Target, a GIY-YIG nuclease family protein from Prevotellaceae: MENFKLFDPMTMDSNTLPNVAGNYVFLLRKGNQLPKVDIEPQIPEVTLDGNTYQAIYTGIASESLRQRVYRTHFVGNNASRSTLRKSIGSLFGYDLIPRKEGDLKHKKFKLADEEKLTEWMMSNLLLAFVENADPESMEVKLIAELNPPLNLDKNTNMVNKEFRALLSKLRCRPVI

Starting design, a 75-residue minibinder: NLFEELLSSGTRGLSPAGKRRAFARYLVRLNEYREEQGLDAAADDEDEDSDKMSKQQKKNFKEQEAMEKAFMALQ

A model of the two together, with the target as the first chain:
């Protein structure tokens, strides 16, 4: 984490995020927590600029950190393009609906829930990022070393296995 | 249009953080509007967390960057 920089969507414009590829880690703001569910995750800590944060999710941007982090994750409306939004919304108990009538594959939340989700994410999360033209190997390393609770794919860590199973079930909840 | 409503005098007294919250709310609504109008055609991409952008999405992204710069520059 030594080369990572901090992005705070409440105090910084989205152009603080570079328009290039890289790695990122979503952090809880100090004192904040994920929505409560029946299984409590163990959340790893990272240190950035002498401050300790709980790390909930790591991912990559193959083209643009700005587009991926700000436009897709923080202010997106499409759970099929942001598993981070899908996971947090599911932890809140929001219902996944077809993105458009008849769409069996792509899901979203209803507008009111997407608005609440964006509000919560901006108020509760910070983002650590680093420019990296080839971010996939670092993603594998970060998942293995940190084991963030919202990283389901590519994560075989036994810690949080039950939480990840619950989250996976919540993300596949039936009737929409 | 939604952007012209955002630029209205109702947002001029906001702190920088208040402006960022207002802009974020605008984008959520804009994305919903675009989806309803068929102006944000799904990249027919089954991979979760794909960050590849269609041509239309790249155009929308550039437009939204310009809107943000204009909105945040207002005082």
């Amino acid at each position: 984490m030594e080369n990572f920089k901090l992005f705070d969507p409440m105090t910084m414009d989205s152009n603080t995020l570079p328009n290039v590829a890289g790695n990122y880690v979503f952090l809880l703001r100090k004192g904040n927590q994920l929505p409560k569910v029946d299984i409590e995750p163990q959340i790893p800590e990272v240190t950035l600029d002498g401050n300790t944060y709980q790390a909930i999710y790591t991912g990559i941007a193959s083209e643009s950190l700005r587009q991926r982090v700000y436009r897709t994750h923080f202010v997106g409306n499409n759970a099929s393009r942001s598993t981070l939004r899908k996971s947090i919304g599911s932890l809140f108990g929001y219902d996944l609906i077809p993105r458009k009538e008849g769409d069996l594959k792509h899901k979203k939340f209803k507008l009111a829930d997407e608005e609440k989700l964006t509000e919560w994410m901006m108020s509760n999360l910070l983002l650590a990022f680093v420019e990296n033209a080839d971010p996939e190997s670092m993603e594998v390393k970060l998942i293995a070393e940190l084991n963030p609770p919202l990283n389901l794919d590519k994560n075989t860590n036994m810690v949080n296995k039950e939480f990840r199973a619950l989250l996976s079930k919540l993300r596949c909840r039936p009737v929409i | 249009n939604l952007f012209e409503e955002l630029l209205s005098s109702g947002t001029r007294g906001l702190s920088p953080a208040g402006k960022r919250r207002a802009f974020a709310r605008y984008l959520v609504r804009l994305n919903e509007y675009r989806e309803e109008q068929g102006l944000d055609a799904a990249a027919d991409d089954e991979d979760e967390d794909s960050d590849k952008m269609s041509k239309q999405q790249k155009k929308n992204f550039k437009e939204q960057e310009a809107m943000e710069k204009a909105f945040m520059a207002l005082q």

The binder's second helix lies across a largely nonpolar target patch of Met10, Tyr70, Val75 and Met122, bordered by charged residues. An acidic binder loop reaches target Arg68 and Lys86, and the third helix meets target Ser14, Arg66 and Arg71. All structures and outcomes here are computed predictions, not laboratory measurements.

Each mutant is built on, and compared with, the best design so far, initially the starting design. Its swaps carry forward only where stated.

## Mutant 1

True or false: Asp40Tyr/Glu48Ser/Asp51Glu/Lys58Arg changes binding very little?

Prediction: False; binding deteriorates. Ser48 loses the salt bridge to target Lys86, and the longer Glu51 loses aspartate's hydrogen bonds to target Ser62. These losses may outweigh Arg58's new salt bridge to target Glu63. Tyr40 finds no lasting partner.

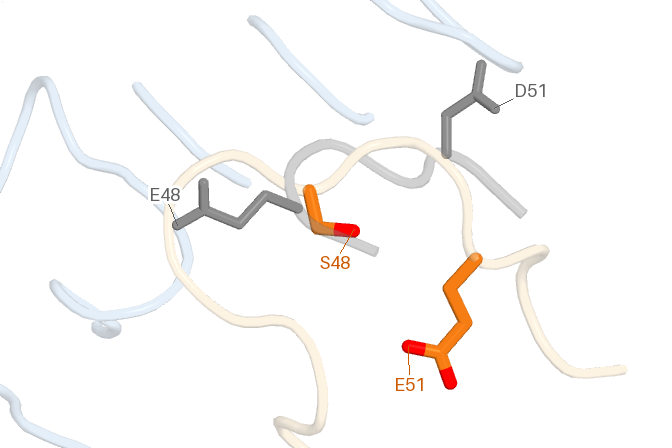
Asp51Glu and Glu48Ser, with the old binder overlaid on the new pose; close-ups show old side chains gray, new ones orange and any nearby target residues blue. Here and below, any dashes link polar atoms that lie close in one sampled model; a bond that most other predictions lack is treated as absent in the text.

## Mutant 2

Would Leu27Asp/Asp51Gly/Lys52Ile/Phe61Val bind more weakly or more strongly?

Prediction: Much more weakly, most likely. No reliable bound arrangement emerges. Previously, Leu27 lay against target Tyr70 and Val75, Asp51 hydrogen-bonded to target Ser62, and Phe61 covered target Arg66, Gln67 and Arg71. Putting a charge in the nonpolar patch while trimming two other contacting side chains plausibly undermines the fit.

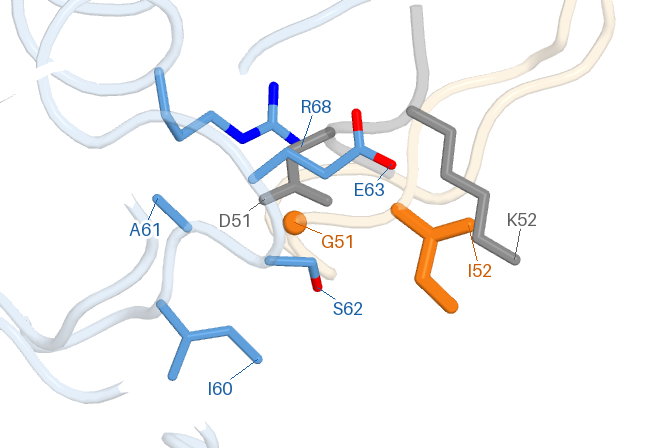
Asp51Gly and Lys52Ile, with target Ser62, Glu63 and Arg68.

## Mutant 3

How would you characterise the outcome of Leu27Val/Arg29His/Ala42Tyr/Gln64Trp?

Prediction: Impaired binding. Val27 keeps target Val75 but misses Tyr70, and His29 loses the salt bridge to target Glu115. Trp64 trades a hydrogen bond to target Arg71 for broader packing, while Tyr42 meets target Arg81. Three unchanged binder residues also lose packing, so the added bulk may unsettle the fit.

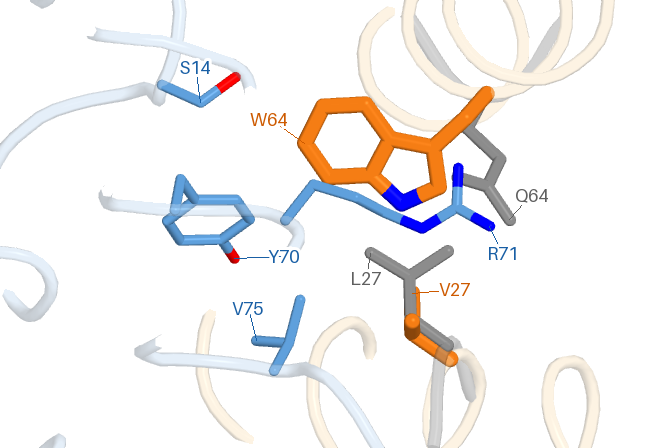
Gln64Trp and Leu27Val, with target Ser14, Tyr70, Arg71 and Val75.

## Mutant 4

True or false: Ala24Leu/Glu35Gly/Met53Ser/Glu65Arg makes little difference to binding?

Prediction: False; binding deteriorates sharply. The binder cannot be placed with confidence, leaving only the old contacts as clues. Leucine may crowd target Met122 where alanine fitted, and Arg65 puts a positive charge where glutamate paired with target Arg66. Also gone are Glu35's bonds to target Asn77 and Lys108 and Met53's packing against target Gln67.

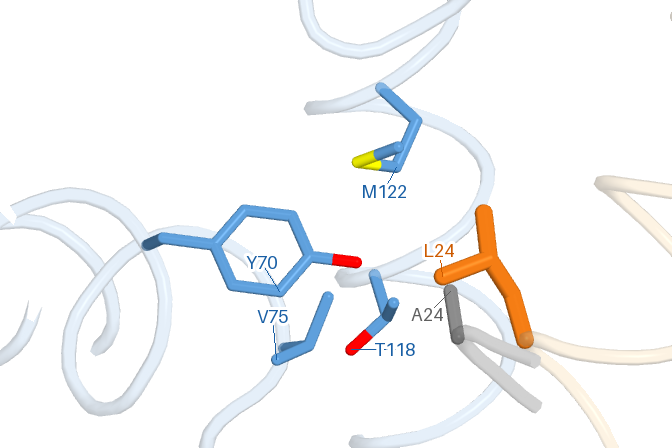
Ala24Leu, with target Tyr70, Val75, Thr118 and Met122.

## Mutant 5

Would Ala42Pro/Asp47Gly bind more weakly or more strongly?

Prediction: More strongly, most likely. Neither loop position holds the target firmly before or after, and Gln64 loses its hydrogen bond to target Arg71, so contacts do not explain the gain. Proline restricts a backbone and glycine frees it, perhaps favoring a useful loop shape. Both swaps carry forward.

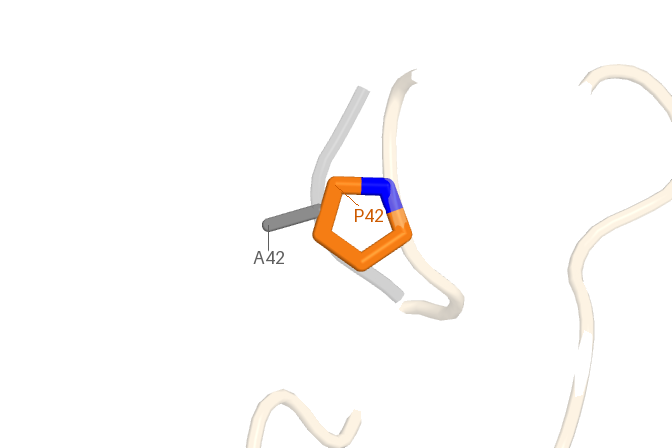
Ala42Pro, with the old binder overlaid on the new pose.

## Mutant 6

What is the binding outcome of Arg34Tyr/Lys62Glu?

Prediction: Impaired binding. Neither position has a stable target partner in either design, so the cause is unclear. Elsewhere, Arg20 moves its hydrogen bond from the backbone of target Met12 to Met10, Val28 leaves target Val75, and Asp40 gains bonds to target Arg99.

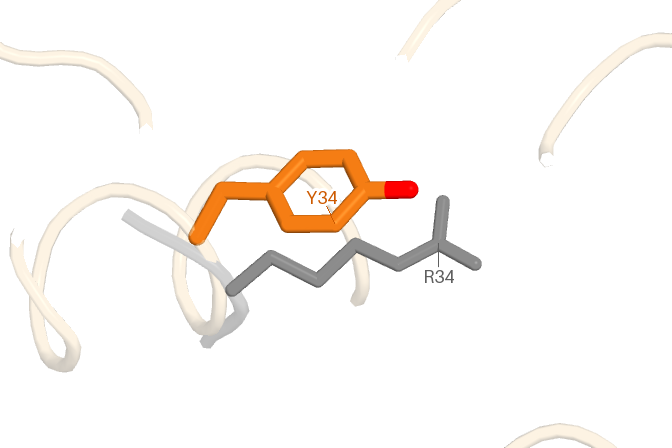
Arg34Tyr, with no target residue near enough to draw.

## Mutant 7

True or false: Phe23Met/Glu48Tyr/Asp49Glu/Asp51Thr leaves binding much the same?

Prediction: False; binding deteriorates greatly. Tyr48 loses the salt bridge to target Lys86, and Thr51 the hydrogen bonds to target Ser62. Glu49 retains bonds to target Arg68 and Thr83, while position 23 still only grazes target Tyr70. Together with mutant 1, this suggests that Glu48, Asp51 or both help anchor the loop.

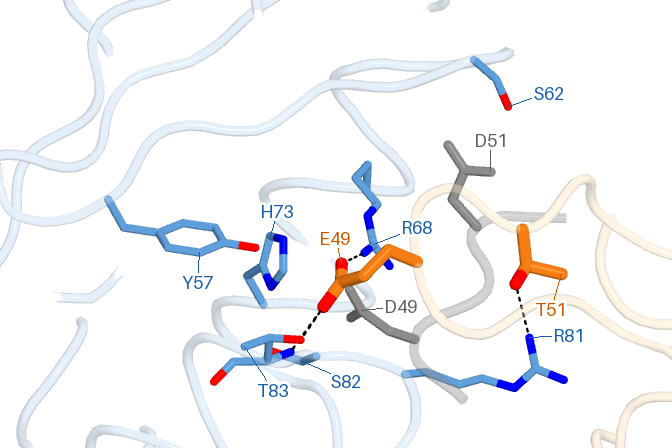
Asp49Glu and Asp51Thr, with target Ser62, Arg68, Arg81 and Thr83.

## Mutant 8

Would Phe23Gly/Glu32Asp weaken binding or strengthen it?

Prediction: Weaken it greatly, most likely. The shorter Asp32 still touches target Leu111 but loses the bonds to target Asn77 and Lys108. Phe23 hardly contacted the target, yet glycine there could destabilize the helix, and nearby Leu27 slips off target Tyr70. Either swap could be responsible.

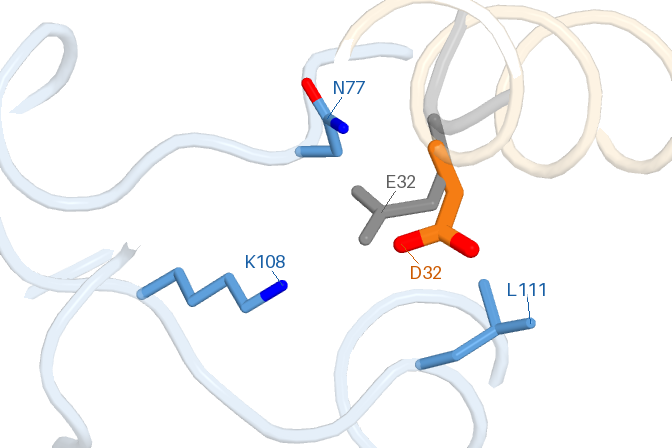
Glu32Asp, with target Asn77, Lys108 and Leu111.

## Mutant 9

How would you characterise the outcome of Gly13Asn/Tyr26Phe?

Prediction: Essentially unchanged binding. Neither loop position 13 nor helix position 26 engages the target steadily, before or after, which fits the neutral result. The swaps are not kept.

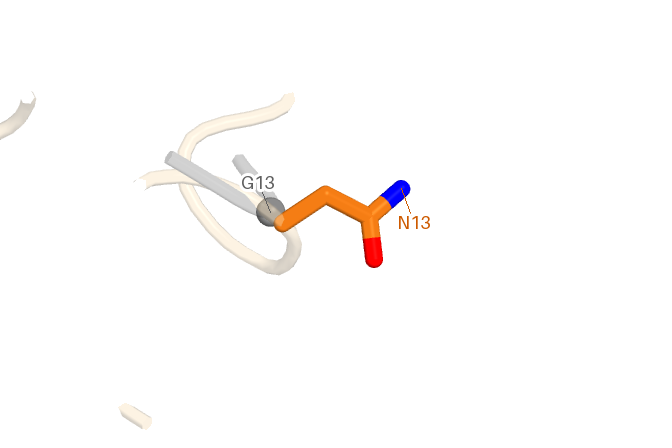
Gly13Asn, with no target residue near enough to draw.

## Mutant 10

True or false: Ala17Tyr/Arg20Lys/Arg29Val/Asn31Gln changes binding very little?

Prediction: False; binding deteriorates. Lys20 keeps the salt bridge to target Asp13 but lacks arginine's packing and hydrogen bond, suggesting that charge alone is insufficient. Val29 releases target Glu115, and Gln31 leaves target Arg71 and Asn77. Tyr17 settles onto target Met10 and Met122, but the binder shifts and Leu27 loses its nonpolar contacts.

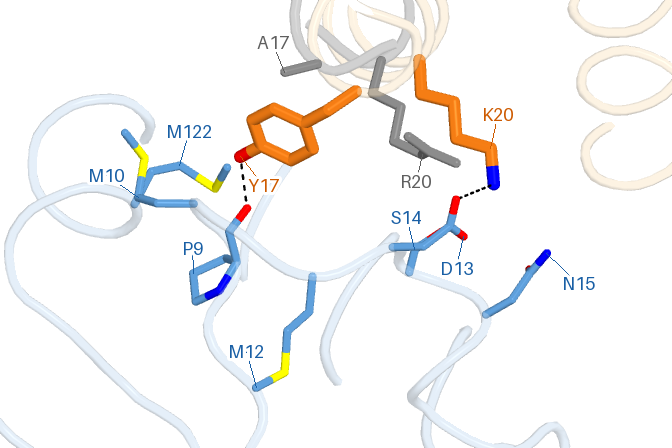
Arg20Lys and Ala17Tyr, old binder overlaid on the new pose, with target Met10, Asp13 and Met122.

## Mutant 11

Would Arg25Lys/Glu46Ala/Gln64Lys/Met67Gln bind more weakly or more strongly?

Prediction: More weakly, most likely. Ala46 removes a loop salt bridge to target Arg99, and Lys64 brings a positive side chain against target Arg71. Both may suit this basic surface poorly. Positions 25 and 67 have little or no target contact either way.

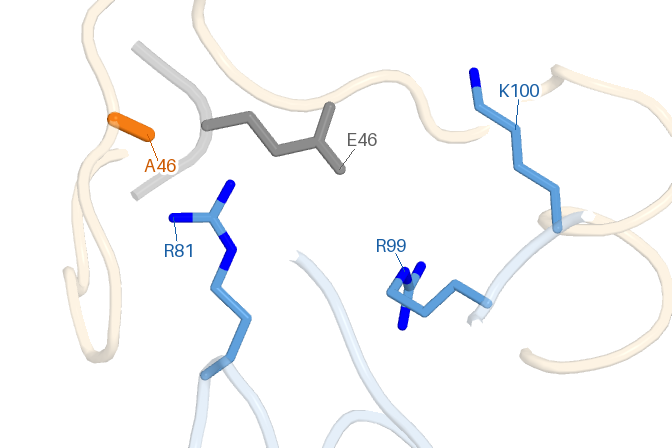
Glu46Ala, with target Arg81, Arg99 and Lys100.

## Mutant 12

What is the binding outcome of Gln64Asn/Glu68Pro?

Prediction: Severely impaired binding. Glu68 hydrogen-bonded to both the backbone and side chain of target Ser14, whereas proline merely brushes that residue and may distort the third helix. Position 64 makes only glancing contact before and after, so proline is the likelier cause, though it is not tested alone.

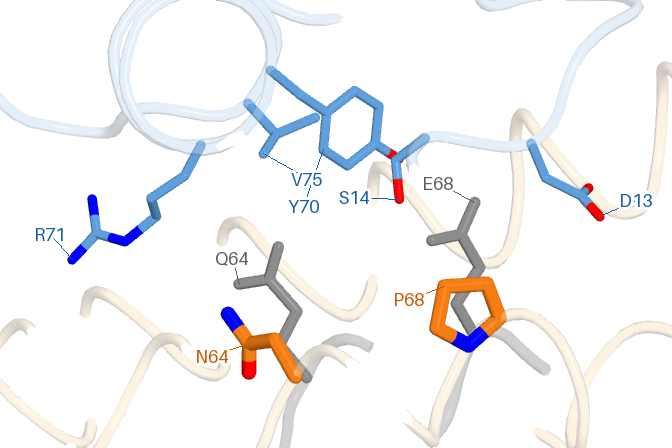
Glu68Pro and Gln64Asn, with target Asp13, Ser14 and Arg71.

## Mutant 13

True or false: Val28Phe/Glu48Asp makes little difference to binding?

Prediction: False; binding deteriorates sharply. Val28 nestled among target Val75, Glu114, Glu115 and Thr118. Phenylalanine, apparently too large, lies against target Asn77 and Leu111 instead, and other packing along the helix is lost. Asp48 keeps its charge but loses target Lys86, probably for lack of reach.

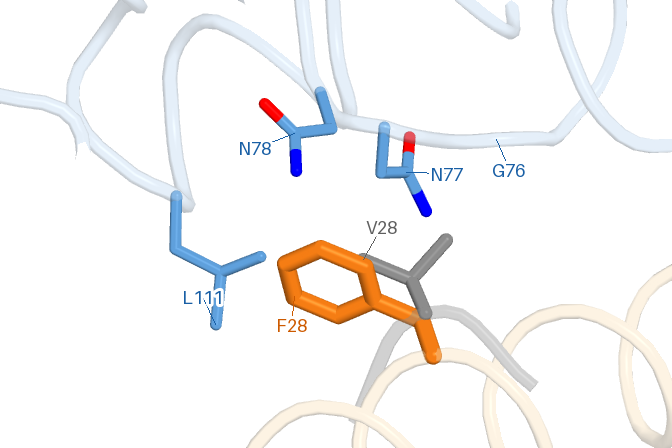
Val28Phe, old binder overlaid on the new pose, with target Asn77 and Leu111.

## Mutant 14

Would Leu27Ile/Arg29Ile weaken binding or strengthen it?

Prediction: Probably neither; roughly equal. Ile27 holds target Val75 without Tyr70, and Ile29 rests against target Glu115 without a salt bridge. Those two interactions therefore look dispensable, a caution against blaming them for mutant 3. The swaps are not kept.

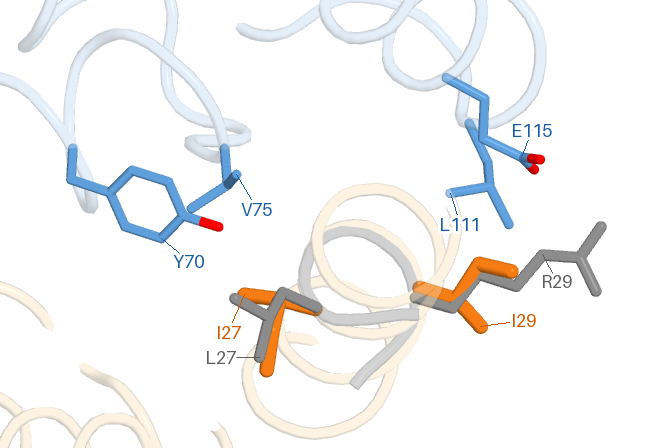
Leu27Ile and Arg29Ile, with target Tyr70, Val75 and Glu115.

## Mutant 15

How would you characterise the outcome of Tyr33Glu/Phe61Met?

Prediction: Improved binding. Flexible Met61 covers target Arg66, Gln67 and Arg71 just as phenylalanine did, and position 33 still has no steady partner. Pro42 gains packing against target Arg81 and Arg99 while some other contacts disappear, so no single cause stands out. Both swaps carry forward.

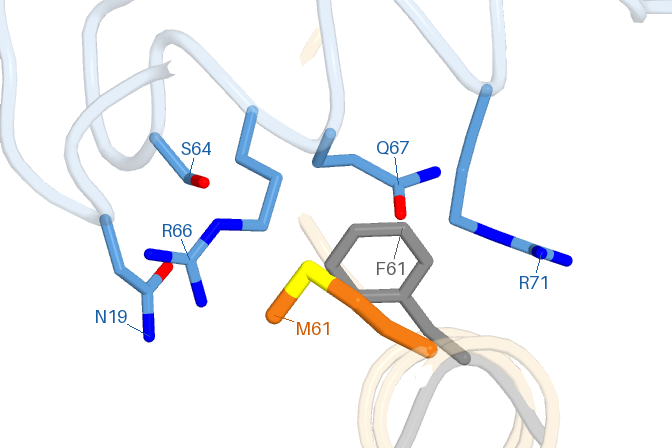
Phe61Met, with target Arg66, Gln67 and Arg71.

## Mutant 16

True or false: Arg20Ile/Glu46Ser leaves binding much the same?

Prediction: False; binding deteriorates greatly. Ile20 retains only target Met10, losing the hydrogen bond to target Met12 and the salt bridge to target Asp13. Ser46 gives up what Glu46 now supplies: a salt bridge to target Arg81 and backbone hydrogen bonds to target Lys105 and His106. Both losses plausibly contribute.

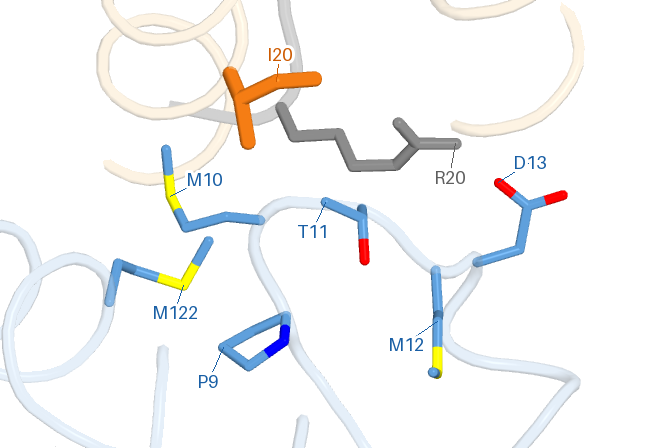
Arg20Ile, with target Met10, Met12 and Asp13.

## Mutant 17

Would Arg25Lys/Glu35Gln/Ala41Glu/Met72Phe bind more weakly or more strongly?

Prediction: More strongly, most likely. Gln35 gives up a salt bridge to target Arg99 and a hydrogen bond to target Asn77, but hydrogen-bonds to target Lys108 and the Arg99 backbone. Glu41, replacing a scarcely engaged loop alanine, takes over the salt bridge. This division of labor may explain the gain, since positions 25 and 72 remain peripheral. All four swaps carry forward.

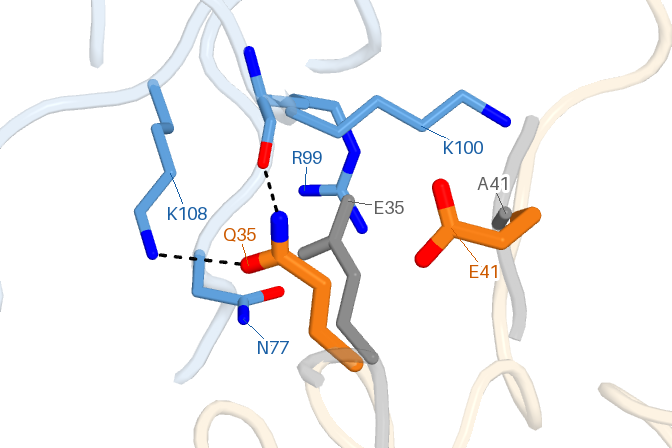
Glu35Gln and Ala41Glu, with target Asn77, Arg99 and Lys108.

## What the predictions favor

Mutant 17 is the best design overall, predicted to bind far better than the start: NLFEELLSSGTRGLSPAGKRRAFAKYLVRLNEERQEQGLDEPADDEGEDSDKMSKQQKKNMKEQEAMEKAFFALQ

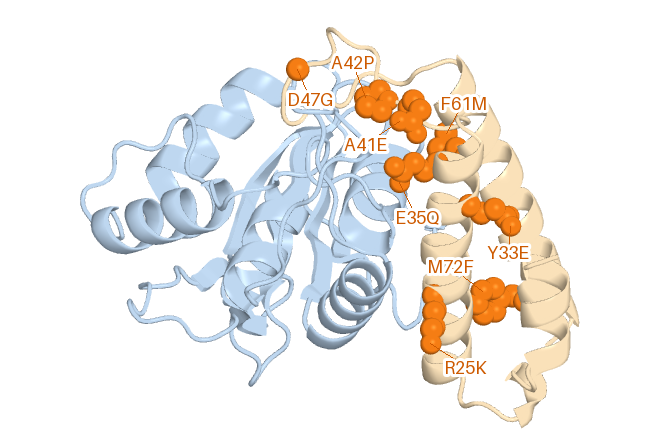
The final complex, target pale blue and binder pale orange, with side chains that differ from the start as orange spheres.

Because swaps always come in groups, preferences at single positions are inferences. On the binder's second helix, the predictions favor Arg20 for its combined charge, packing and hydrogen bonding, compact Ala24 and Val28, and leucine or isoleucine at 27. Glu32 and Gln35 provide the polar reach to target Lys108.

In the loop, they favor acids at 41, 46, 48, 49 and 51, facing target Arg99, Arg81, Lys86 and Arg68, alongside the Pro42/Gly47 pair. On the third helix, they favor nonpolar Met61, Glu65 opposite target Arg66, and Glu68 hydrogen-bonding to target Ser14.

They argue against bulk at binder positions 24 and 28, charge at 27, new glycine or proline within the contacting helices, and removing or resizing acids that already reach their partners.